Nanobody design against the endoribonuclease YoeB

The target is bacterial endoribonuclease YoeB: MWKVEYTKQAVKDLEKIKQASLTSSVKGLVEILKVNPYQNPPPYEKLVGDLSGAYSRRINIKHRLVYSIDKDKRYVRILRMWTHYE

The starting nanobody, numbered sequentially rather than by an antibody scheme: QVQLVESGGGSVQAGGSLRLSCAASGRTSSIAFMAWFRQAPGKERENVAVILSSSGITYYAESVKGRFTISRDNAKNTVYLQMNSLKPEDTAVYYCAATLRNTPGGPGGEVYYYWGQGTQVTVSS

In silico complex, binder last:
């Protein structure tokens, strides 16, 4: 199993996730990340630019789960859970 | 240890439907998720559908989304793949697969799957 941890910003994002009733969707994605952070489906994207080296999975049509993977320490760090319109 | 047995494959005309079954036995309580893969001749094996054991949440490859449905009968430890609107490009050997919660990862973050024997699906035009 991979360890999953959250940044300070990701913990704040979780309040917006709860308000949008997306907790179950995020729990499903986190369940996948704990077993295999490279599992497809669901699809993921490797990000470029400012977030180069990070990954994104769709929570719903508006929200994305953004995370990084540390293969050596076998953990996944949740960076953001946010909407494209913010 | 987990054993997986697929059934329900066969030949069908384009536009038709088939339902595959995968019966699981052994340490089924340790399964984290179950999946269907397919492999056409000369192509890489593709994961087409996943169902999470605890939540029942499902995920699909884009190539089958809207046409295929994965489901589970927990009482029978059986996973199904309902395949509708079949196309000739869906022709492949279909494999049931399972990964366990405590499966060790390989050097590149690989996940170990337990595999069934495969069942052939042939879609004619």
């Amino acid at each position: 199993m991979w360890k999953v941890e959250y940044t300070k910003q990701a913990v704040k994002d979780l309040e917006k996730i709860k308000q949008a009733s997306l907790t179950s969707s995020v729990k499903g994605l986190v369940e996948i990340l704990k077993v295999n952070p490279y599992q497809n489906p669901p699809p993921y994207e490797k990000l470029v630019g400012d977030l180069s080296g990070a990954y994104s999975r769709r929570i719903n049509i508006k929200h994305r789960l953004v995370y990084s993977i540390d293969k050596d320490k076998r953990y996944v760090r949740i960076l953001r859970m946010w909407t494209h319109y913010e | 240890q987990v054993q997986l047995v697929e059934s329900g494959g066969g030949s069908v005309q384009a536009g038709g439907s088939l339902r595959l079954s995968c019966a699981a036995s052994g340490r089924t309580s340790s399964i984290a998720f179950m999946a269907w893969f397919r492999q056409a001749p000369g192509k890489e094996r593709e994961n087409v559908a996943v169902i999470l054991s605890s939540s029942g949440i499902t995920y699909y490859a884009e190539s089958v989304k809207g046409r295929f449905t994965i489901s589970r009968d927990n009482a029978k430890n059986t996973v199904y793949l309902q395949m509708n609107s079949l196309k000739p490009e869906d022709t492949a050997v279909y494999y049931c697969a399972a990964t366990l919660r405590n499966t060790p990862g390989g050097p590149g973050g690989e996940v170990y799957y337990y595999w069934g024997q495969g069942t052939q699906v042939t879609v004619s035009s």

Every structure and outcome here is a computed prediction, and none comes from an experiment.

Trial 1. R101K and G106R, both in CDR3, leave predicted binding essentially unchanged. Lysine keeps the positive charge at binder position 101 and, like arginine, only grazes target M1. G106 had a faint contact with target R74, while the new arginine finds no lasting partner. The starting sequence remains the working design.

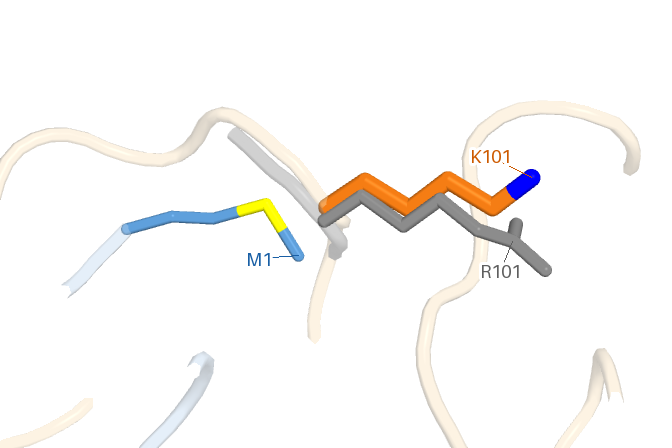
R101K beside target M1, with the old side chain in gray, the new one in orange and target residues in blue. In every panel, a dashed line is a polar contact in that particular model; the text goes by what most predictions agree on, which may be fewer bonds.

Trial 2. T99P improves predicted binding. Threonine at this CDR3 position only brushes target V35, whereas proline packs against it. A nonpolar ring probably suits this hydrophobic helix residue better than a hydroxyl-bearing side chain does, and it may also stiffen the base of the loop. T99P enters the working design.

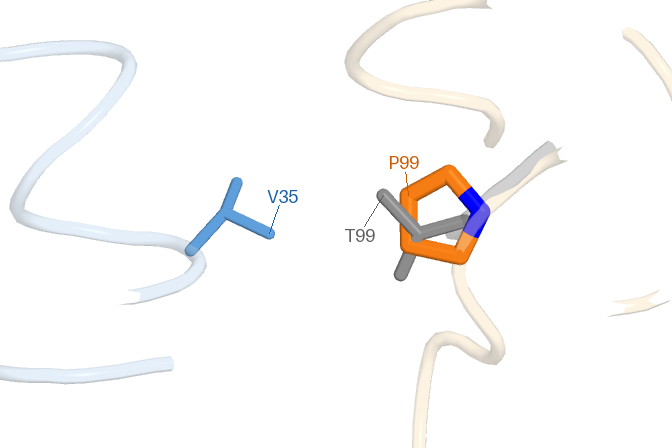
T99P with target V35.

Trial 3. With Y59T and Y113S, predicted binding is sharply reduced, and the model cannot place the nanobody with confidence. Binder Y59 in CDR2 had covered target L29, I32, P41 and P42, and Y113 in CDR3 had hydrogen-bonded to target Q39. Both replacements keep a hydroxyl but probably lack the reach for these contacts. Neither is kept.

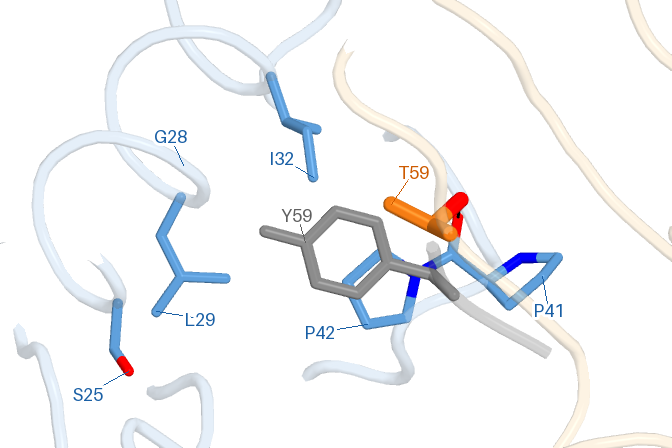
Y59T with target L29, I32, P41, P42 and their neighbors.

Trial 4. G105Y and V111P together improve predicted binding. Where glycine hardly reached target R74, Y105 packs against target M1, W2, V35 and R74 and hydrogen-bonds to the backbone of V35. Binder P111 maintains the valine's contact with target N36, and binder A32 picks up packing against V35. The tyrosine's broad footprint is a plausible explanation, although the two CDR3 mutations are not tested separately. Both are carried forward.

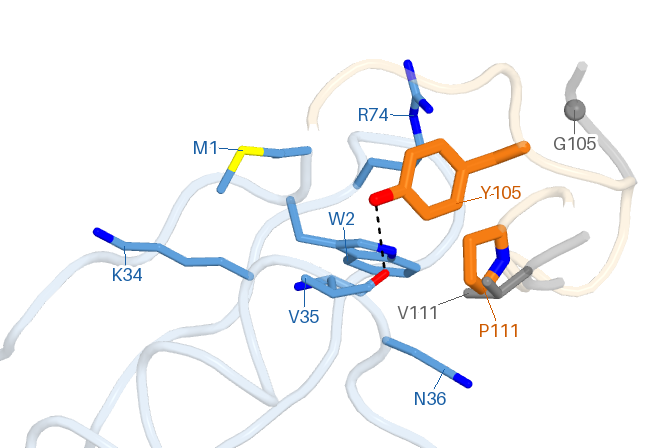
G105Y and V111P with target M1, W2, K34, V35, N36 and R74, the old binder overlaid on the new pose.

Trial 5. F33W with Y105K greatly reduces predicted binding, and the nanobody adopts a different pose. In CDR1, F33 had packed against target I32, V35 and Q39, but the larger tryptophan lies against Q39 and P41. K105 loses all the tyrosine's contacts and merely skims target Y38. Added bulk at 33, the missing ring at 105 or both could drive the shift. The working design stays as it is.

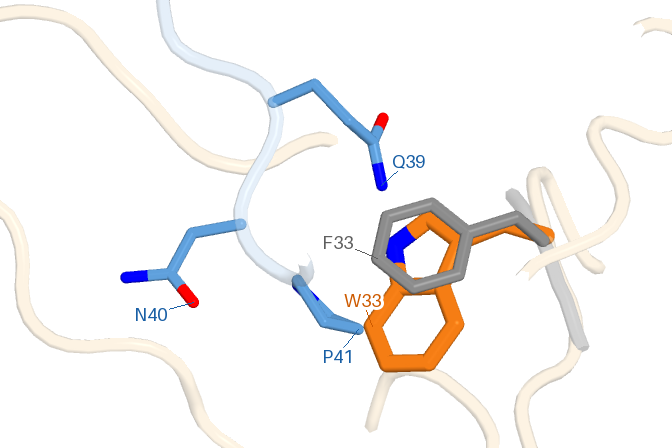
F33W with target Q39, N40 and P41, the old binder overlaid on the new pose.

Trial 6. Predicted binding is improved by F33L and M34V in CDR1. Leucine keeps the packing against target V35 but gives up I32 and Q39, and binder position 34 has no steady contact before or after. The gains appear elsewhere: the backbone of binder S55 hydrogen-bonds to target E31, and Y105 adds a hydrogen bond to the backbone of target K34. The smaller side chains may let the neighboring loops settle against the helix. Both mutations join the working design.

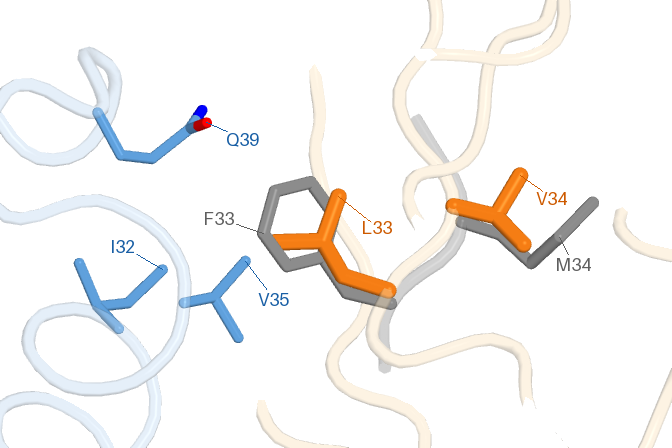
F33L and M34V with target I32, V35 and Q39.

Trial 7. G108Y leaves predicted binding about where it was. Glycine and tyrosine alike make only glancing contact with target Y38 and K71. This CDR3 position seems to have room for a ring but little for it to rest on. G108 is retained.

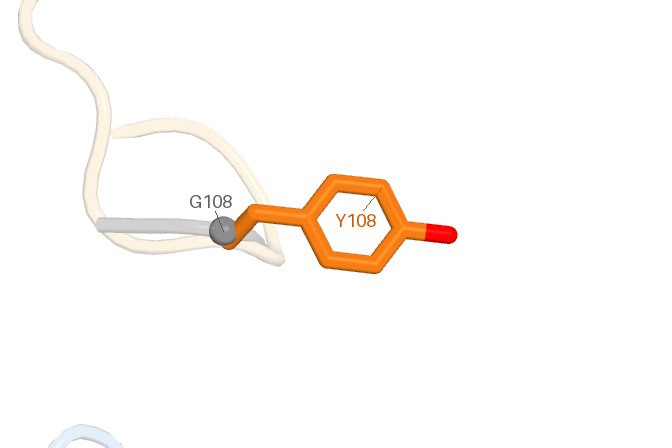
G108Y, with no target residue close enough to be drawn.

Trial 8. Y59P reduces predicted binding by a wide margin. Proline still touches target P41 and P42, but loses the tyrosine's packing against L29 and I32 and its hydrogen bond to the L29 backbone. Binder I57 gains contact with target G28 as L52 loses it, binder P99 leaves target V35, and the backbone of binder G109 no longer bonds to target W2. Tyrosine apparently bridges the target's helix and proline-rich loop, helping to seat even distant CDR3. Y59 stays.

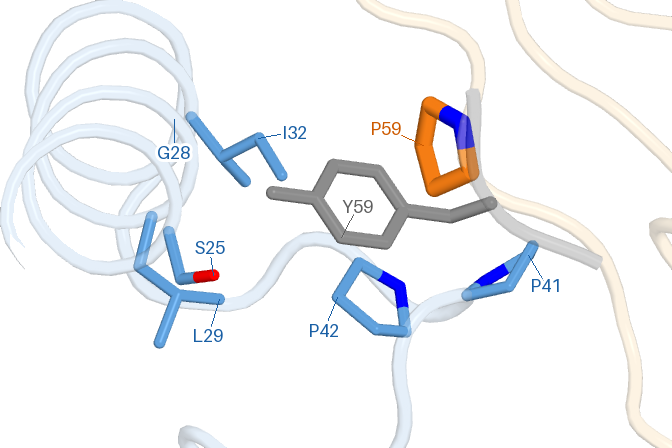
Y59P with target L29, I32, P41, P42 and their neighbors.

Trial 9. L52Q and Y113R bring a large reduction in predicted binding, with no reliable pose. Binder L52 had lain across target G28, E31 and I32, a stretch of helix that a polar amide probably suits less well. Arginine can donate hydrogen bonds, but may not reproduce the geometry of Y113 against target Q39. The pair is discarded.

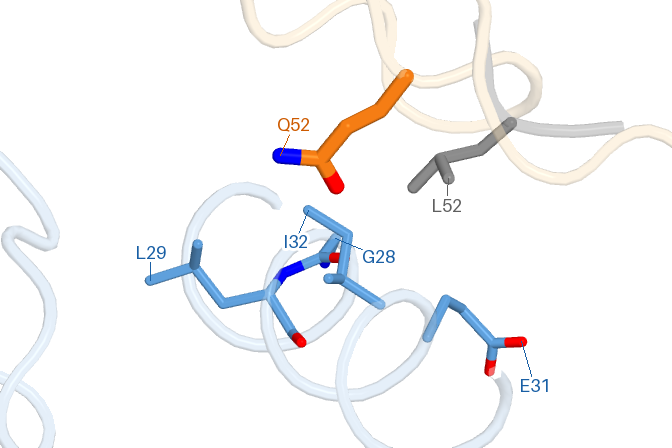
L52Q with target G28, L29, E31 and I32.

Trial 10. After S55G and P111D, predicted binding is much reduced and the docking becomes uncertain. Binder S55 had hydrogen-bonded to target E31 through both backbone and side chain, and glycine has no hydroxyl to offer. Aspartate puts a charge where P111 had packed against target N36. Either could be costly, and neither is adopted.

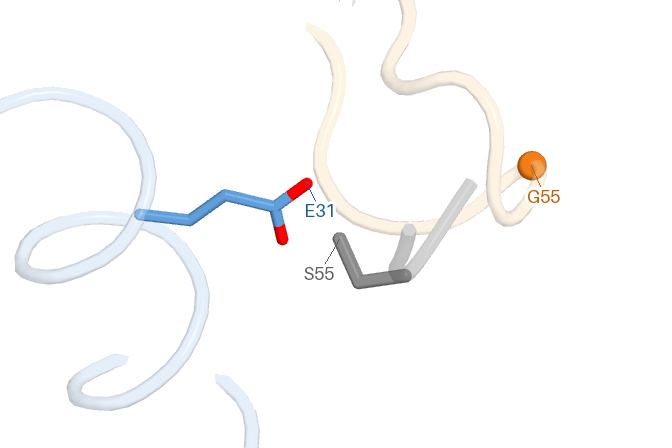
S55G with target E31, the variant overlaid on the working design's pose.

Trial 11. L33R plus Y59W strongly reduces predicted binding, and no trustworthy complex emerges. Arginine brings a charge to the spot where binder L33 met hydrophobic target V35. Tryptophan keeps position 59 aromatic, but is larger and lacks the hydroxyl that presumably bonds to the backbone of target L29. The working design is unaltered.

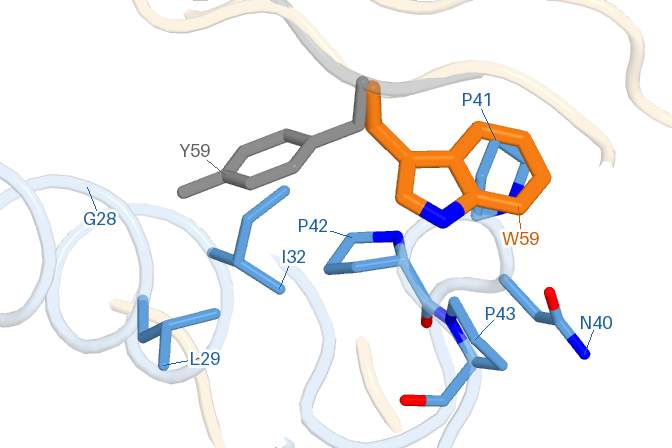
Y59W with target L29, I32, P41, P42 and their neighbors, the variant overlaid on the working design's pose.

Trial 12. Y59W, now paired with R101Y, reduces predicted binding heavily and also leaves the pose unresolved. Binder R101 packs against target M1 in the working design, and tyrosine changes both its shape and its charge. Y59W is common to this trial and the previous one, which casts suspicion on it without isolating it. Both mutations are dropped.

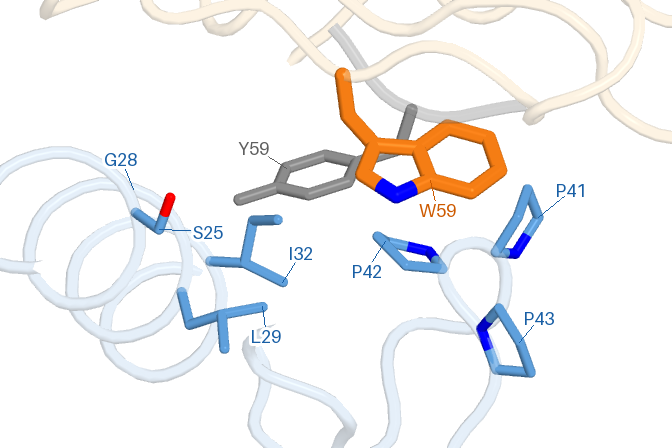
Y59W with target L29, I32, P41, P42 and their neighbors.

Trial 13. Predicted binding is far lower with S55V and P111Y, and the model settles on no dependable arrangement. Valine cannot supply the side-chain hydrogen bond from binder S55 to target E31. Tyrosine is much bulkier than the proline that rested on target N36 and may crowd that loop. As in trial 10, the two positions change together and their effects cannot be separated. S55 and P111 remain.

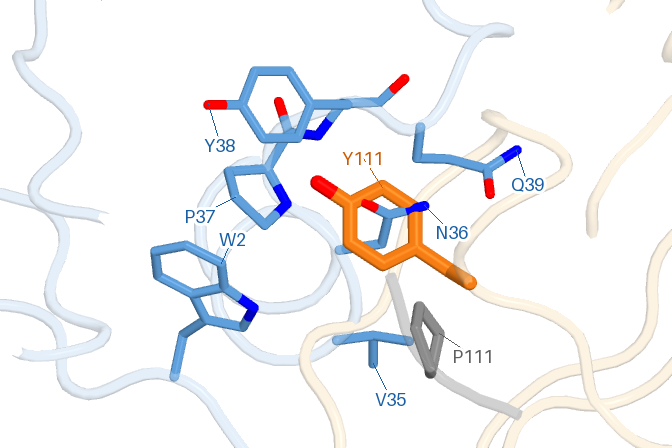
P111Y with target N36 and neighbors including V35 and Y38, the variant overlaid on the working design's pose.

Trial 14. S54H and Y59R in CDR2 markedly reduce predicted binding. The backbone hydrogen bond from binder position 54 to target E31 fades to a slight touch. R59, like proline before it, keeps target P41 and P42 but loses L29 and I32. Binder L52 again leaves target G28, and G109 loses its bond to target W2. The resemblance to trial 8 suggests that touching the two prolines is not enough. Neither mutation is retained.

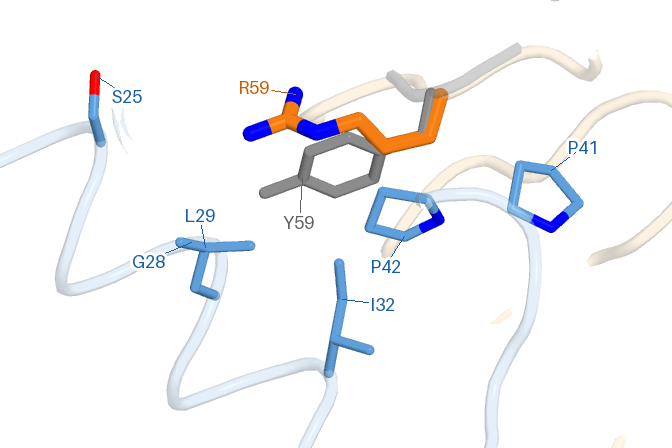
Y59R with target L29, I32, P41, P42 and their neighbors.

Trial 15. V50L with Y113H gives a steep reduction in predicted binding. Leucine packs against target I32 and Q39, which the CDR2 valine only grazed. H113 has no stable contact, and binder Y112 takes over the hydrogen bond to Q39. Meanwhile, binder S54 and S55 lose their backbone bonds to target E31, and Y105 comes off target M1. Closer packing in one place seems to come with a poorer fit overall. The pair is set aside.

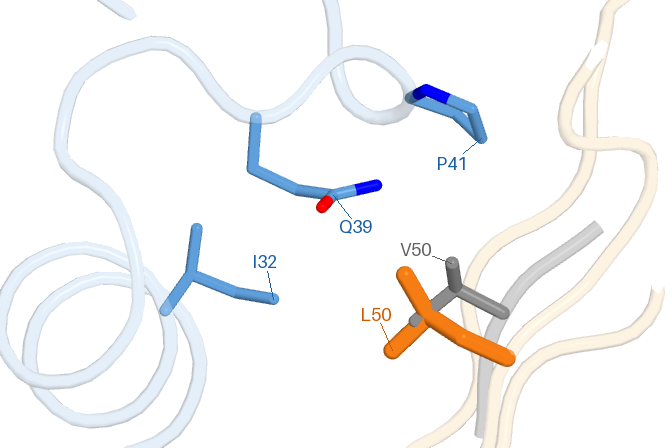
V50L with target I32, Q39 and P41.

Trial 16. A32I and L52K leave predicted binding severely reduced and the nanobody's position in doubt. Binder A32 had packed against target V35, where a branched side chain may not fit. Lysine might be expected to pair with target E31, but it replaces a leucine that also covered target G28 and I32, where a charge is probably unwelcome. A32 and L52 are kept.

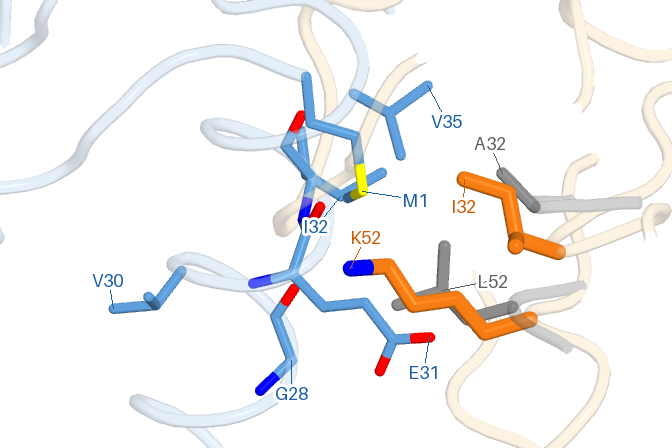
L52K and A32I with target G28, E31, I32, V35 and nearby residues, the variant overlaid on the working design's pose.

Trial 17. R101E alone substantially reduces predicted binding. Glutamate loses the arginine's packing against target M1. Binder Y105 also loses M1 and its bond to the target K34 backbone, and binder G109 loses its bond to target W2. Since lysine was tolerated in trial 1, a long, positive side chain may help hold CDR3 in place, though the contacts reveal no salt bridge to explain a charge preference. R101 stays.

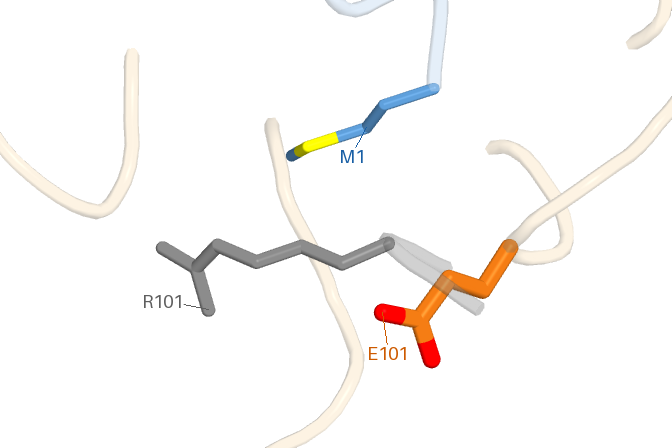
R101E with target M1.

Trial 18. L33F and Y105R reduce predicted binding considerably. The restored phenylalanine again reaches target I32 and Q39 as well as V35. R105 keeps target M1, V35 and both hydrogen bonds to the helix backbone, but loses packing against W2 and R74. New contacts link the binder G106 backbone to target R74 and binder P111 to V35. At target E31, binder S54 trades its backbone bond for a side-chain bond, and S55 loses both of its own. The losses seem to outweigh the gains, and neither mutation is carried forward.

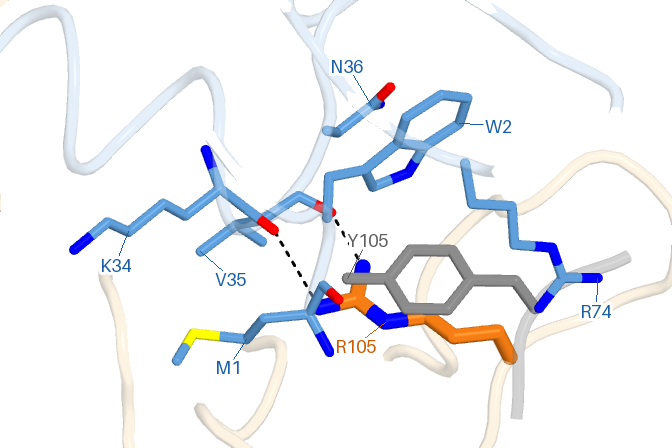
Y105R with target M1, W2, K34, V35, N36 and R74.

The best design is the one from trial 6, carrying F33L, M34V, T99P, G105Y and V111P. Its predicted binding is greatly improved over the start, and its interface is modelled with confidence.

Final sequence: QVQLVESGGGSVQAGGSLRLSCAASGRTSSIALVAWFRQAPGKERENVAVILSSSGITYYAESVKGRFTISRDNAKNTVYLQMNSLKPEDTAVYYCAAPLRNTPYGPGGEPYYYWGQGTQVTVSS

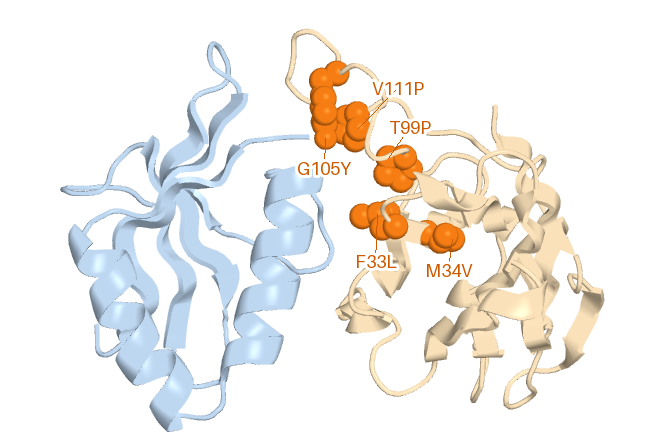
The final complex, with the target in pale blue, the binder in pale orange and side chains that differ from the start as orange spheres.

Against YoeB, the predictions favor a binder that covers the helix from target G28 to V35 and reaches the loops beside it. Target V35 is best surrounded by compact, nonpolar side chains, here binder A32, L33 and P99. Binder L52 supplies hydrophobic cover for target G28 and I32, while S54 and S55 offer hydrogen bonds to target E31.

Tyrosine is favored at binder position 59, bridging target L29 and I32 to P41 and P42, and at 105, spanning target M1, W2, V35 and R74. Both also bond to the helix backbone. Around them, binder Y113 hydrogen-bonds to target Q39, P111 rests on N36, R101 meets M1, the G109 backbone bonds to W2, and framework N47 packs against P41.

The clearest things to avoid are proline at binder position 59 and glutamate at 101, each tested alone. On the weaker evidence of paired mutations, the predictions also disfavor other replacements for the three tyrosines, polar or charged residues at 52, bulkier ones at 32 and 33, and changes that disturb the bonds to target E31. Extra bulk at 106 or 108, where it finds little to touch, brings no predicted gain.